# Design review: a nanobody against a DUF3047 domain-containing protein

The starting design was a 113-residue nanobody, modelled across strands, loops and short helical stretches of a DUF3047 domain-containing protein from Verrucomicrobiota. All structures and outcomes here were computed, and none was measured experimentally.

Target sequence: MILRPKALPALFLSLAWTANGLAAAEGFRMDFLWKTDRKEERLSLLRRGPYIRIDQPAALFSLIYNTELQSFLGLEHLDAHFWSFDWPTIHANAEKNRENGWRLRSDPFPEDPTLIPFTPSTSSPPPRAPVFHDLARFTWVRDPGPEGRWTGRAKEAEEAVVITFPMNGDCRALWLSTVQELKVLSQIFHFLLGREAWPESALAVWLSFPEDSGMPRDISWRKTGGEAGSLRLIAEQWTDPPSSLFTAPKDYQREDLEEIEGFLPQ

Starting nanobody: DVQLQASGGGSVQAGGSLRLSCVASQNIRTFIFMGWYRQVPGSQRERVALINDYLTYYAGSVEGRFTISRDNAKNSIYLQMNNLKPEDSAVYYCRADYYGDYWGQGTQVTVSS

Co-folded model of the target and the binder:
């Protein structure tokens, strides 16, 4: 017996069918192949309403990000543990972190003074995380060859090449908002946890690419003296992922990230 | 929704072997992982083995005795259980993570001394 997908109201189904579900849907799933000199692995990016989920199967790890609250769940699948933190808590501890020589990742001491790690704030609602990294660095030229091929250049010796795909206007807005949230997430994740939330060069491509020129789907980059890499979209679905993907599984045990290390001084 | 069908349980004497199978209703290469868990009545479910494209994992109590494997063409994973001990007696569950947390029906393994 073939079961139909969960039934929707006739009006809702009509909107989903005619608009490819995008007028009513606020979600997607994308699967990527990420390659560097050292690895080749899949990454998944999921969006549902205010939630973003990133899956990294090679690390048995998933990250759930609530963009409205700037709160995170990290799912450690190997040990069936999860941890959580949020920006308001991090912000409330910002002065301690600066006084105690902040160490969550090899934070490059900023070459730009405006990249000071934290400035405490007492505003309500909690302020968004400050921008610590200029990721929108590429300048783009459309290549004269195959349709949808572009070359991006940053300061001398950095180059990216992309193949783009046109986006439906409804999908584009959701995609662009997701890229902006990945910027925030990446800065917080890098700054506090010392882990890559998303490949930095691919995010730099997305943040700098002209909004009306499609989505960079196949991305390659190189730096003189640096690591070359690529990120290629291998599957996409423009439907809401199940809401259960954005909570910790019931059999996972909570682990307080602040008590584990590196977030607060001993 | 992913459906998982586990089979291969049964009764065996200590020192014997069994092979469990789990068939998924769709392409298992898109999953974050699949694995085997087991549960004794009155206890919490414990992780036995995990597998994906990149790694395998075994609980310390079964390492060296159990082997997890995949057949992508058949959308199946397997658990070869050798040198079985009475403490391996449990209901064994297949699990997958793909757009949600999916569990198969359990299959009983009983090991007599």
């Amino acid at each position: 017996m073939i079961l139909r997908p969960k039934a929707l109201p006739a009006l809702f189904l009509s909107l989903a069918w005619t608009a490819n579900g995008l007028a009513a849907a606020e979600g997607f799933r994308m699967d990527f192949l990420w390659k560097t000199d050292r690895k080749e692995e899949r990454l998944s990016l999921l969006r549902r309403g205010p939630y973003i989920r990133i899956d990294q199967p090679a690390a048995l790890f998933s990250l759930i990000y609530n963009t409205e609250l700037q709160s995170f769940l990290g799912l450690e699948h190997l040990d069936a543990h999860f941890w959580s933190f949020d920006w308001p808590t991090i912000h409330a501890n910002a002065e301690k972190n600066r006084e105690n020589g902040w160490r969550l990742r090899s934070d490059p001491f900023p070459e730009d003074p405006t990249l000071i790690p934290f400035t405490p704030s007492t505003s309500s609602p909690p302020p968004r995380a400050p921008v610590f990294h200029d990721l929108a660095r590429f300048t783009w030229v459309r290549d004269p060859g195959p349709e949808g091929r572009w070359t991006g250049r940053a300061k001398e010796a950095e180059e990216a090449v992309v193949i783009t795909f046109p986006m439906n206007g409804d999908c584009r807005a959701l995609w662009l908002s997701t890229v902006q949230e990945l910027k925030v997430l990446s800065q917080i994740f890098h700054f506090l946890l010392g882990r890559e939330a998303w490949p930095e060069s691919a995010l730099a491509v997305w943040l700098s690419f002209p909004e009306d020129s499609g989505m960079p789907r196949d991305i390659s980059w190189r730096k003189t003296g640096g690591e070359a890499g690529s990120l290629r979209l291998i599957a996409e679905q423009w439907t809401d992922p199940p809401s259960s993907l954005f909570t910790a599984p019931k059999d996972y045990q909570r682990e307080d990230l602040e008590e584990i290390e590196g977030f607060l001084p001993q | 929704d992913v459906q998982l069908q586990a089979s291969g349980g049964g009764s065996v004497q200590a020192g014997g072997s069994l092979r469990l199978s789990c068939v998924a209703s769709q392409n298992i290469r898109t999953f974050i992982f699949m694995g085997w868990y087991r549960q004794v009545p009155g206890s919490q479910r414990e992780r036995v083995a995990l597998i994906n494209d990149y790694l395998t994992y075994y609980a310390g109590s079964v390492e060296g005795r159990f082997t997890i494997s995949r057949d992508n063409a058949k959308n199946s994973i397997y658990l070869q259980m050798n040198n079985l001990k009475p403490e391996d007696s449990a209901v064994y569950y297949c699990r997958a993570d793909y757009y949600g947390d999916y569990w198969g029906q359990g299959t009983q393994v009983t090991v007599s001394s």

Numbering is sequential along each chain, not by an antibody scheme. In CDR1, Ile32 and Phe33 leaned on target His77. In CDR2, Asn52 and Tyr54 hydrogen-bonded to the target backbone at Pro57 and Arg42, respectively, while Asp53 formed a salt bridge with target Arg42. Framework Arg47 paired with target Asp79. In CDR3, Arg95 paired with target Asp251, and Tyr99 lay among target Arg29, Leu46, Pro241, Pro242 and Leu245.

Each design was made from, and compared with, the parent sequence, meaning the best one up to that point. Mutations always refer to the nanobody.

## 1. Arg29 to Tyr, Asn52 to Ser

The backbone of nanobody Arg29 hydrogen-bonded to target Arg42, and Asn52 to the backbone of target Pro57. The design ranked far worse, with no reliable binding mode. Serine may be too short to reach Pro57, though either mutation could have been responsible.

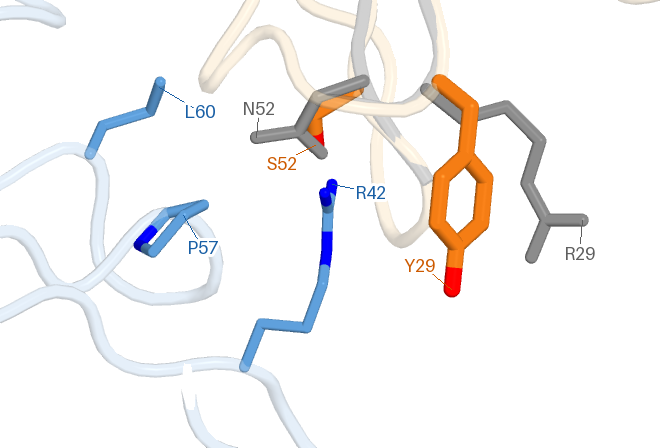
Arg29 to Tyr and Asn52 to Ser overlaid on the parent's pose near target Arg42, Pro57 and Leu60, with old side chains gray, new ones orange and target residues blue. Dashes in these pictures mark polar contacts in a single prediction; some don't hold up in repeat predictions, and the text doesn't count them.

## 2. Ile32 to Met, Asp101 to Thr

Ile32 rested against target Asp55 and His77, while Asp101 sat near the similarly charged target Asp251. The pair gave a predicted gain and became the parent sequence. Met32 additionally reached target Pro57 and Leu60, plausibly because its longer, flexible chain follows that surface better. Thr101 hydrogen-bonded to Asp251, although Arg95 lost its salt bridge there and Tyr99 left target Pro241 and Pro242.

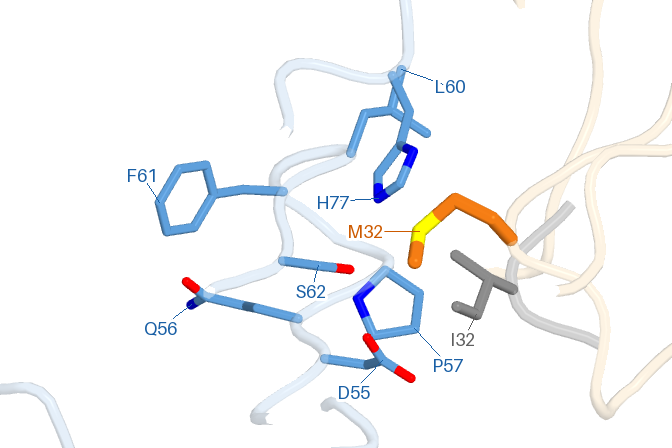
Ile32 to Met among target Asp55, Pro57, Leu60 and His77.

## 3. Leu50 to Asn, Tyr99 to Thr

Leu50 grazed target Leu78. Tyr99 hydrogen-bonded to target Arg29 and lay against it, Leu46, Arg53 and Leu245. Predicted affinity decreased. Asn50 made no lasting contact, and Thr99 touched only target Pro242. The lost nonpolar surface probably outweighed the return of Arg95's salt bridge.

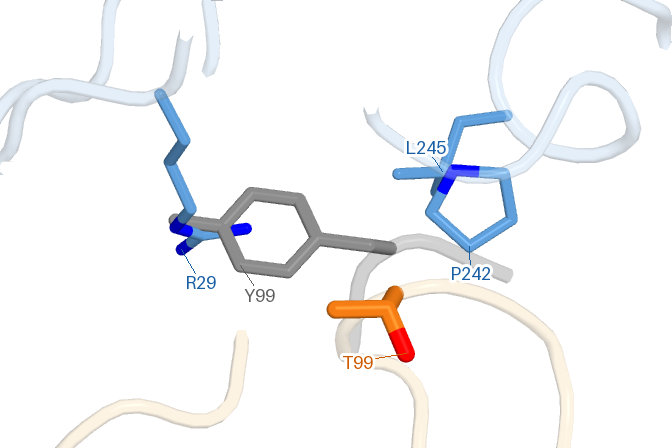
Tyr99 to Thr near target Arg29, Pro242 and Leu245, with the parent overlaid on the new pose.

## 4. Asn52 to Met, Tyr99 to Phe

Asn52 held the backbone of target Pro57, and Tyr99 was hydrogen-bonded to target Arg29. The result was far inferior by the score, and the nanobody could not be placed with confidence. Both mutations removed a hydrogen-bonding group, so this design alone could not show which mattered.

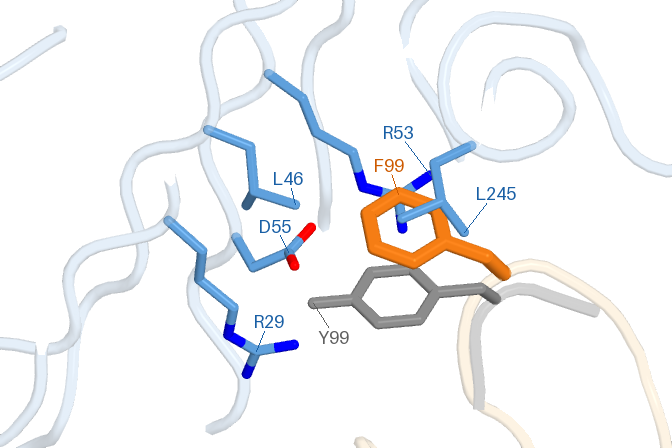
Tyr99 to Phe overlaid on the parent's pose near target Arg29, Leu46 and Leu245.

## 5. Phe31 to Arg, Tyr54 to His

Phe31 brushed target Arg42. Tyr54 bonded to that residue's backbone and nestled against target Glu41, Pro57 and Ala58. A large predicted loss followed, with no dependable pose. Histidine may lack tyrosine's reach, and Arg31 may have been repelled by Arg42.

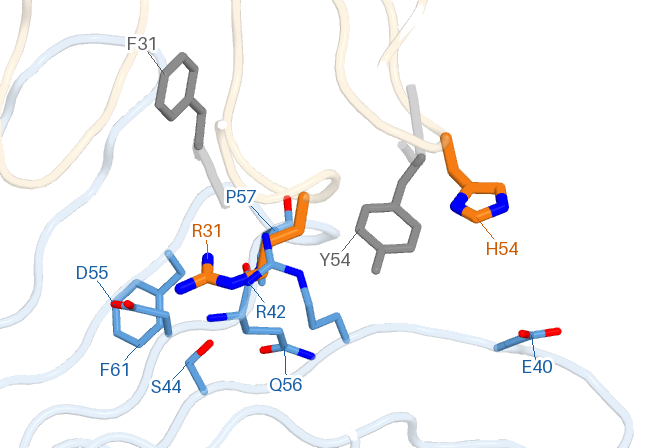
Tyr54 to His and Phe31 to Arg overlaid on the parent's pose near target Glu40, Arg42 and Pro57.

## 6. Asn52 to Gly, Tyr98 to Ile

Asn52 supplied the hydrogen bond to target Pro57, whereas Tyr98 only skimmed target Arg29. This design ranked far worse, and its placement was uncertain. Glycine has no side chain to make that bond, which seems the likelier cause given how little Tyr98 touched.

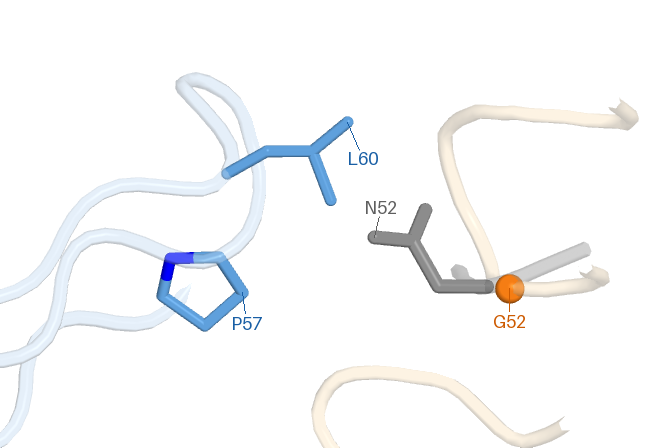
Asn52 to Gly beside target Pro57 and Leu60.

## 7. Tyr54 to Thr, Asp97 to Ile

Tyr54 occupied its site between target Glu41, Arg42, Pro57 and Ala58, and Asp97 hydrogen-bonded to target Tyr252. Predicted affinity fell sharply, leaving no trustworthy complex. Threonine probably could not fill the ring's space, and isoleucine's side chain cannot hydrogen-bond.

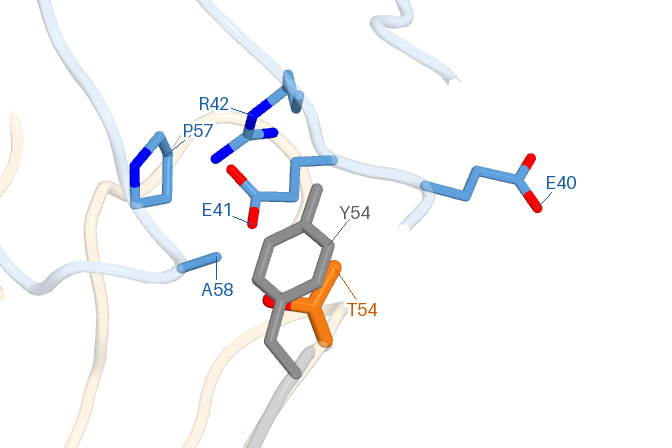
Tyr54 to Thr near target Glu41, Arg42, Pro57 and Ala58.

## 8. Tyr54 to Asp, Asp97 to Leu

The same residues were replaced, with Tyr54 beside target Glu41 and Asp97 bonded to target Tyr252. By the score the design was far inferior, again without a settled pose. Besides removing the ring, Asp54 would bring negative charge near target Glu40 and Glu41, though losing Asp97 may also have contributed.

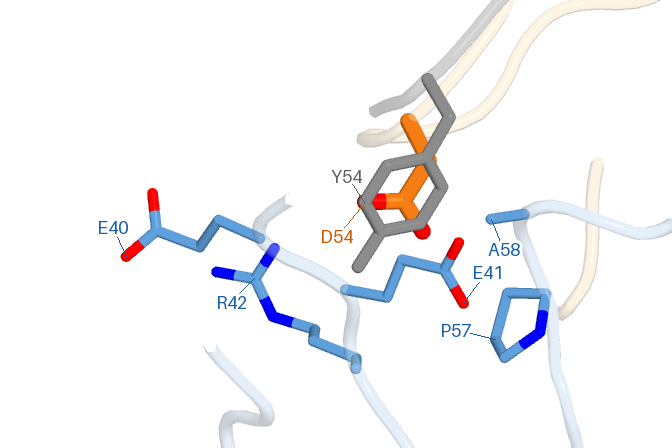
Tyr54 to Asp near target Glu40, Glu41, Arg42 and Pro57.

## 9. Tyr57 to Asn, Tyr99 to Phe

In this parent, Tyr57 had no persistent contact, while Tyr99 both bonded to and leaned on target Arg29. The design ranked better and was carried forward. Asn57 settled against target Leu78, and Arg95 gained a hydrogen bond to target Tyr252. Phe99 kept target Arg29, Leu46 and Leu245, suggesting that the hydroxyl was dispensable here. That points to Asn52 to Met as the likelier problem in design 4.

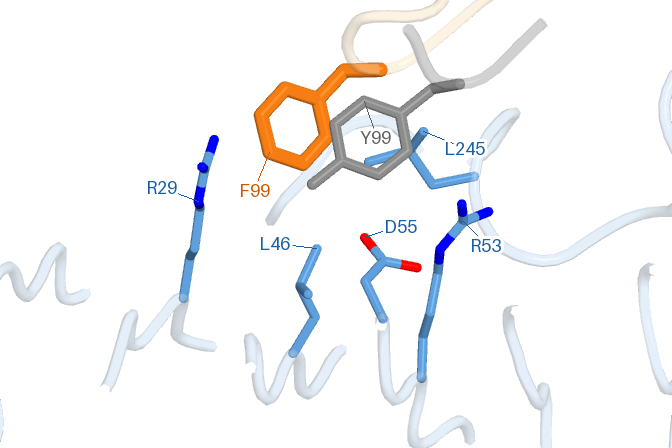
Tyr99 to Phe near target Arg29, Leu46, Arg53 and Leu245.

## 10. Met32 to Ser, Asp53 to Phe

Met32 lay across target Asp55, Pro57 and His77, and nanobody Asp53 only lightly touched target Arg42. The predicted loss was large, and no convincing pose emerged. Serine likely left a gap, while phenylalanine put bulk in place of a charge complementary to Arg42.

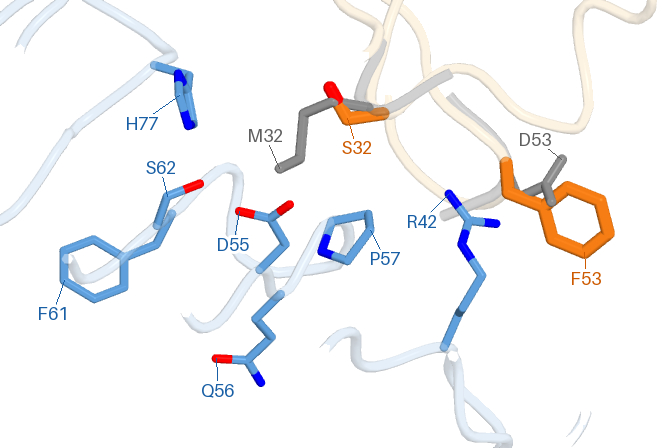
Met32 to Ser and Asp53 to Phe overlaid on the parent's pose near target Arg42, Asp55, Pro57 and His77.

## 11. Arg29 to His, Phe31 to Lys

Both nanobody residues hydrogen-bonded to target Arg42 through their backbones. The variant ranked far worse. His29 merely grazed Arg42 and Lys31 made no stable contact, although Phe99 picked up target Pro242. The new side chains may have shifted CDR1, with lysine's charge unwelcome near Arg42.

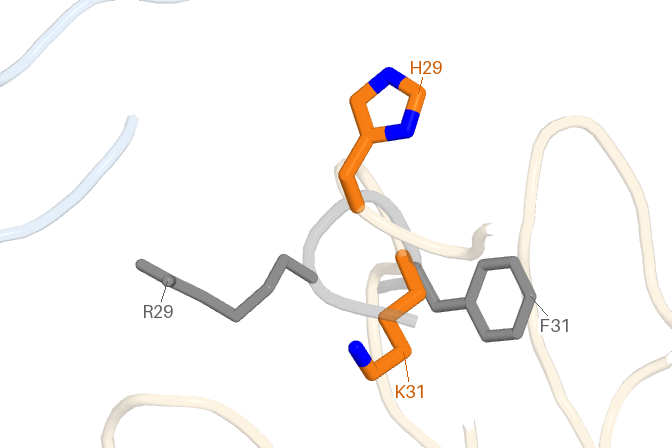
Arg29 to His and Phe31 to Lys, with the parent overlaid on the new pose and no target residue near enough to draw.

## 12. Met32 to Leu, Phe99 to Tyr

Met32 contacted target Asp55, Pro57 and His77, and Phe99 contacted target Arg29, Leu46 and Leu245. Predicted affinity was essentially unchanged, so the parent sequence stayed. Both conservative replacements kept those partners, with Tyr99 adding target Pro242, which may explain the tie.

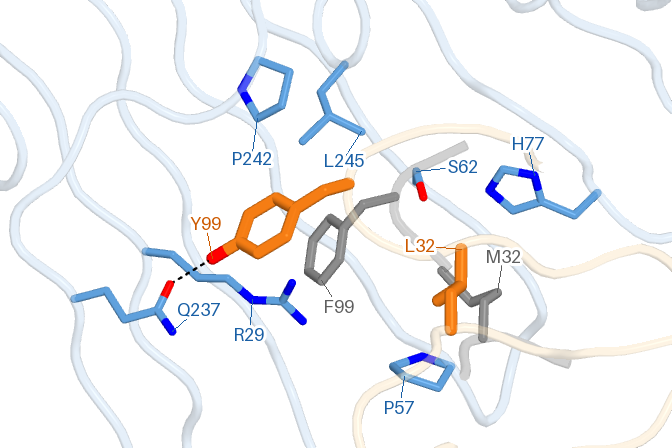
Phe99 to Tyr and Met32 to Leu near target Arg29, Pro57, His77 and Leu245.

## 13. Asn57 to Ala, Gly100 to Glu

Asn57 rested on target Leu78, and Gly100 just reached target Leu245. The design was inferior by the score. Ala57 scarcely met Leu78, and Glu100 only brushed target Ser244. Phe99 traded target Leu46 for Pro242, and Arg95 traded Tyr252 for Asp251, suggesting that replacing the flexible glycine rearranged CDR3.

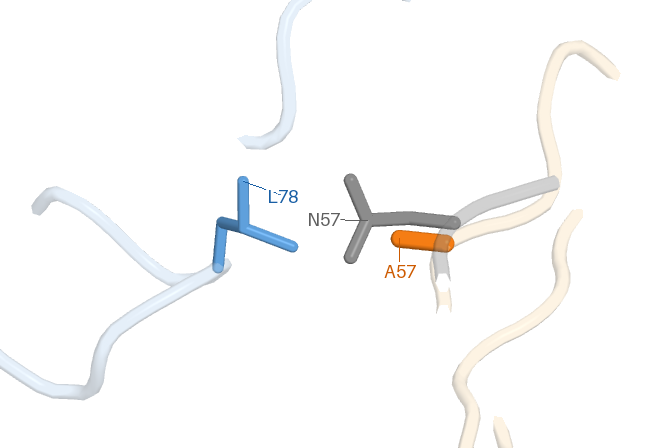
Asn57 to Ala beside target Leu78.

## 14. Tyr98 to Leu, Thr101 to Asp

Tyr98 made glancing contact with target Arg29, and Thr101 no longer had a consistent partner. Predicted affinity increased, making this the new parent sequence. Leu98 had no regular contact, while the restored Asp101 lay against target Pro249, still near the like-charged Asp251. Arg95 exchanged its bond to Tyr252 for a salt bridge with Asp251, and Asp97 paired with target Arg53. These charge pairs may have outweighed both the repulsion and the loss of nanobody Arg29's backbone bond.

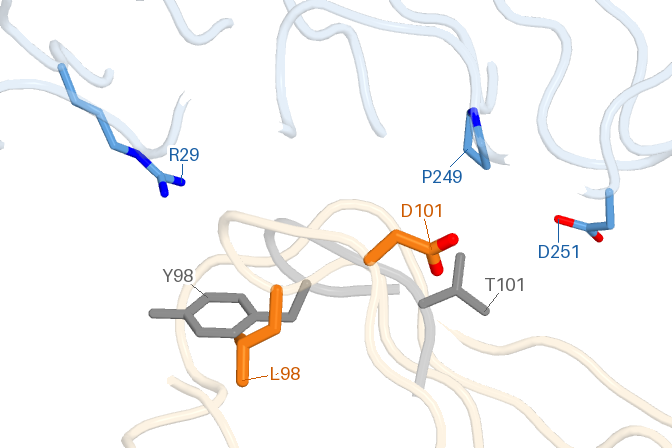
Thr101 to Asp and Tyr98 to Leu near target Arg29, Pro249 and Asp251.

## 15. Leu50 to Phe, Phe99 to Leu

Leu50 sat against target Leu78, and Phe99 against target Arg29. The design ranked worse. Phe50 added target Leu60, but Phe33 lost that contact and Arg47 lost its salt bridge to target Asp79, possibly through crowding. Leu99 only skimmed target Pro242 and Ser244. New hydrogen bonds from nanobody Arg29, Thr30 and Arg47 apparently did not compensate.

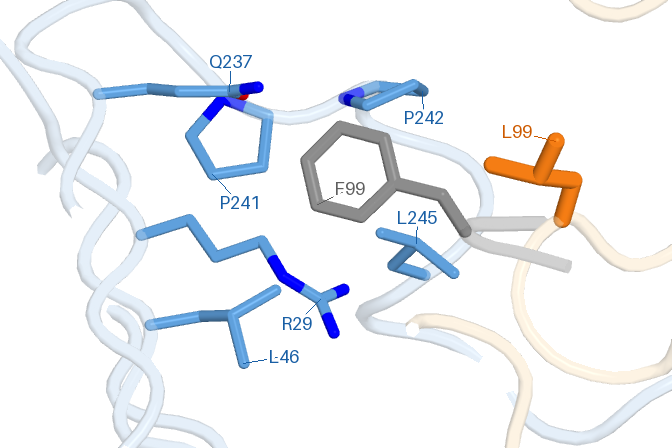
Phe99 to Leu near target Arg29, Leu46, Pro242 and Leu245.

## 16. Met32 to Leu, Phe99 to Tyr

The mutations of design 12 recurred in a parent where Met32 spanned target Asp55, Gln56, Pro57, Leu60, Phe61 and His77, and Phe99 touched target Arg29. This time they brought a predicted loss. Tyr99 bonded to Arg29 and reached target Leu245, but Leu32 kept only Pro57 and His77, and Asp97 lost its salt bridge. Methionine's broader contact in this parent probably left more to lose.

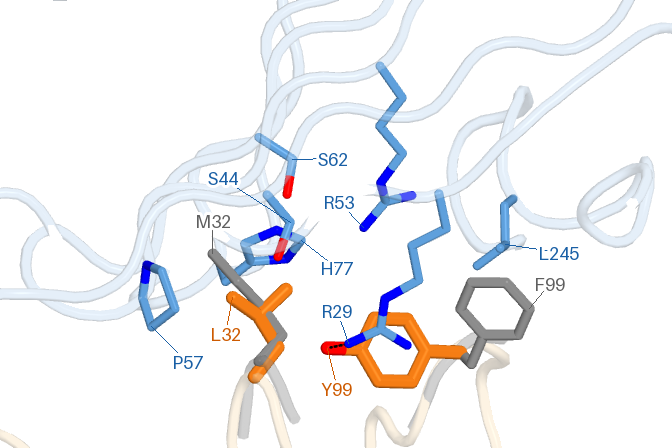
Met32 to Leu and Phe99 to Tyr near target Arg29, Arg53, Pro57 and His77.

## 17. Arg29 to His, Asp53 to Ser

Nanobody Arg29 lightly touched target Arg42, with which Asp53 formed a salt bridge. Predicted affinity dropped steeply. His29 made a backbone hydrogen bond to Arg42, but Ser53 had no lasting contact. The missing salt bridge is a plausible cause, although His29 also featured in the large loss of design 11.

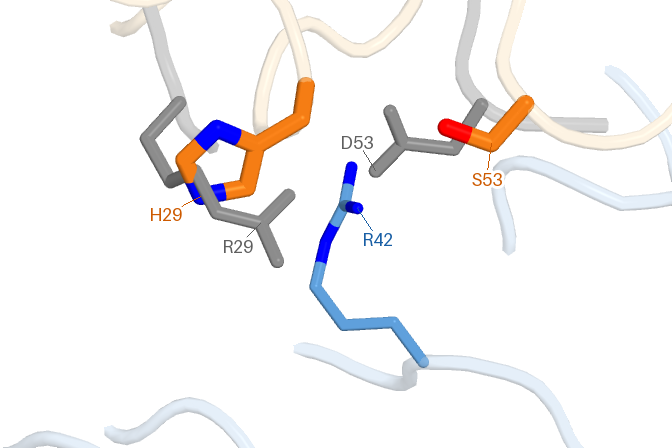
Arg29 to His and Asp53 to Ser beside target Arg42.

## The best design and what the predictions favor

Design 14 was the best overall, ranking far better than the start with a confidently predicted interface. It retained Ile32 to Met, Tyr57 to Asn, Tyr98 to Leu and Tyr99 to Phe, while position 101 had returned to aspartate.

Final nanobody: DVQLQASGGGSVQAGGSLRLSCVASQNIRTFMFMGWYRQVPGSQRERVALINDYLTNYAGSVEGRFTISRDNAKNSIYLQMNNLKPEDSAVYYCRADLFGDYWGQGTQVTVSS

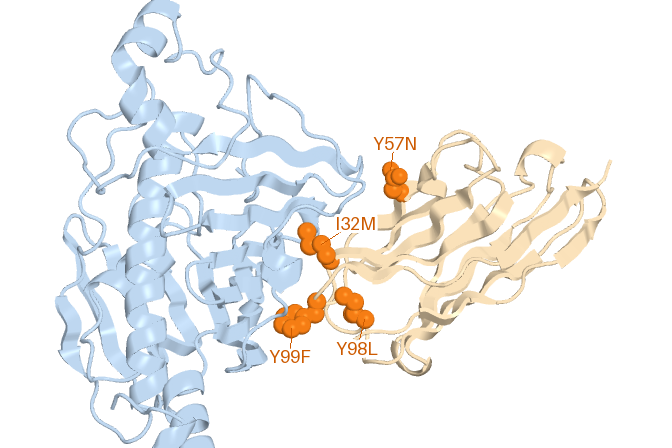
The final complex, with the target pale blue, the nanobody pale orange and side chains that differ from the start as orange spheres.

Because mutations always came in pairs, preferences at single positions are inferences. The predictions favor keeping nanobody Asn52 and Tyr54, which hydrogen-bond to the target backbone, and the acidic Asp53 opposite target Arg42. Every design that changed one of these ranked far worse, as did those changing nanobody Arg29 or Phe31.

Around target Pro57, Leu60 and His77, the models favor a long, flexible, nonpolar side chain at position 32, preferably methionine, alongside Phe33 and Leu55. Target Leu78 is suited by nanobody Leu50 and Asn57. Position 99 appears to need an aromatic ring against target Arg29. Nanobody Arg47, Arg95 and Asp97 supply charges complementary to target Asp79, Asp251 and Arg53, respectively. Position 101 is less settled, since exchanges in both directions accompanied predicted gains.

The predictions argue against positive charge at nanobody position 31, small or nonaromatic residues at 32 and 99 respectively, extra bulk at 50, and replacing Asp97 with a nonpolar residue or Gly100 with glutamate.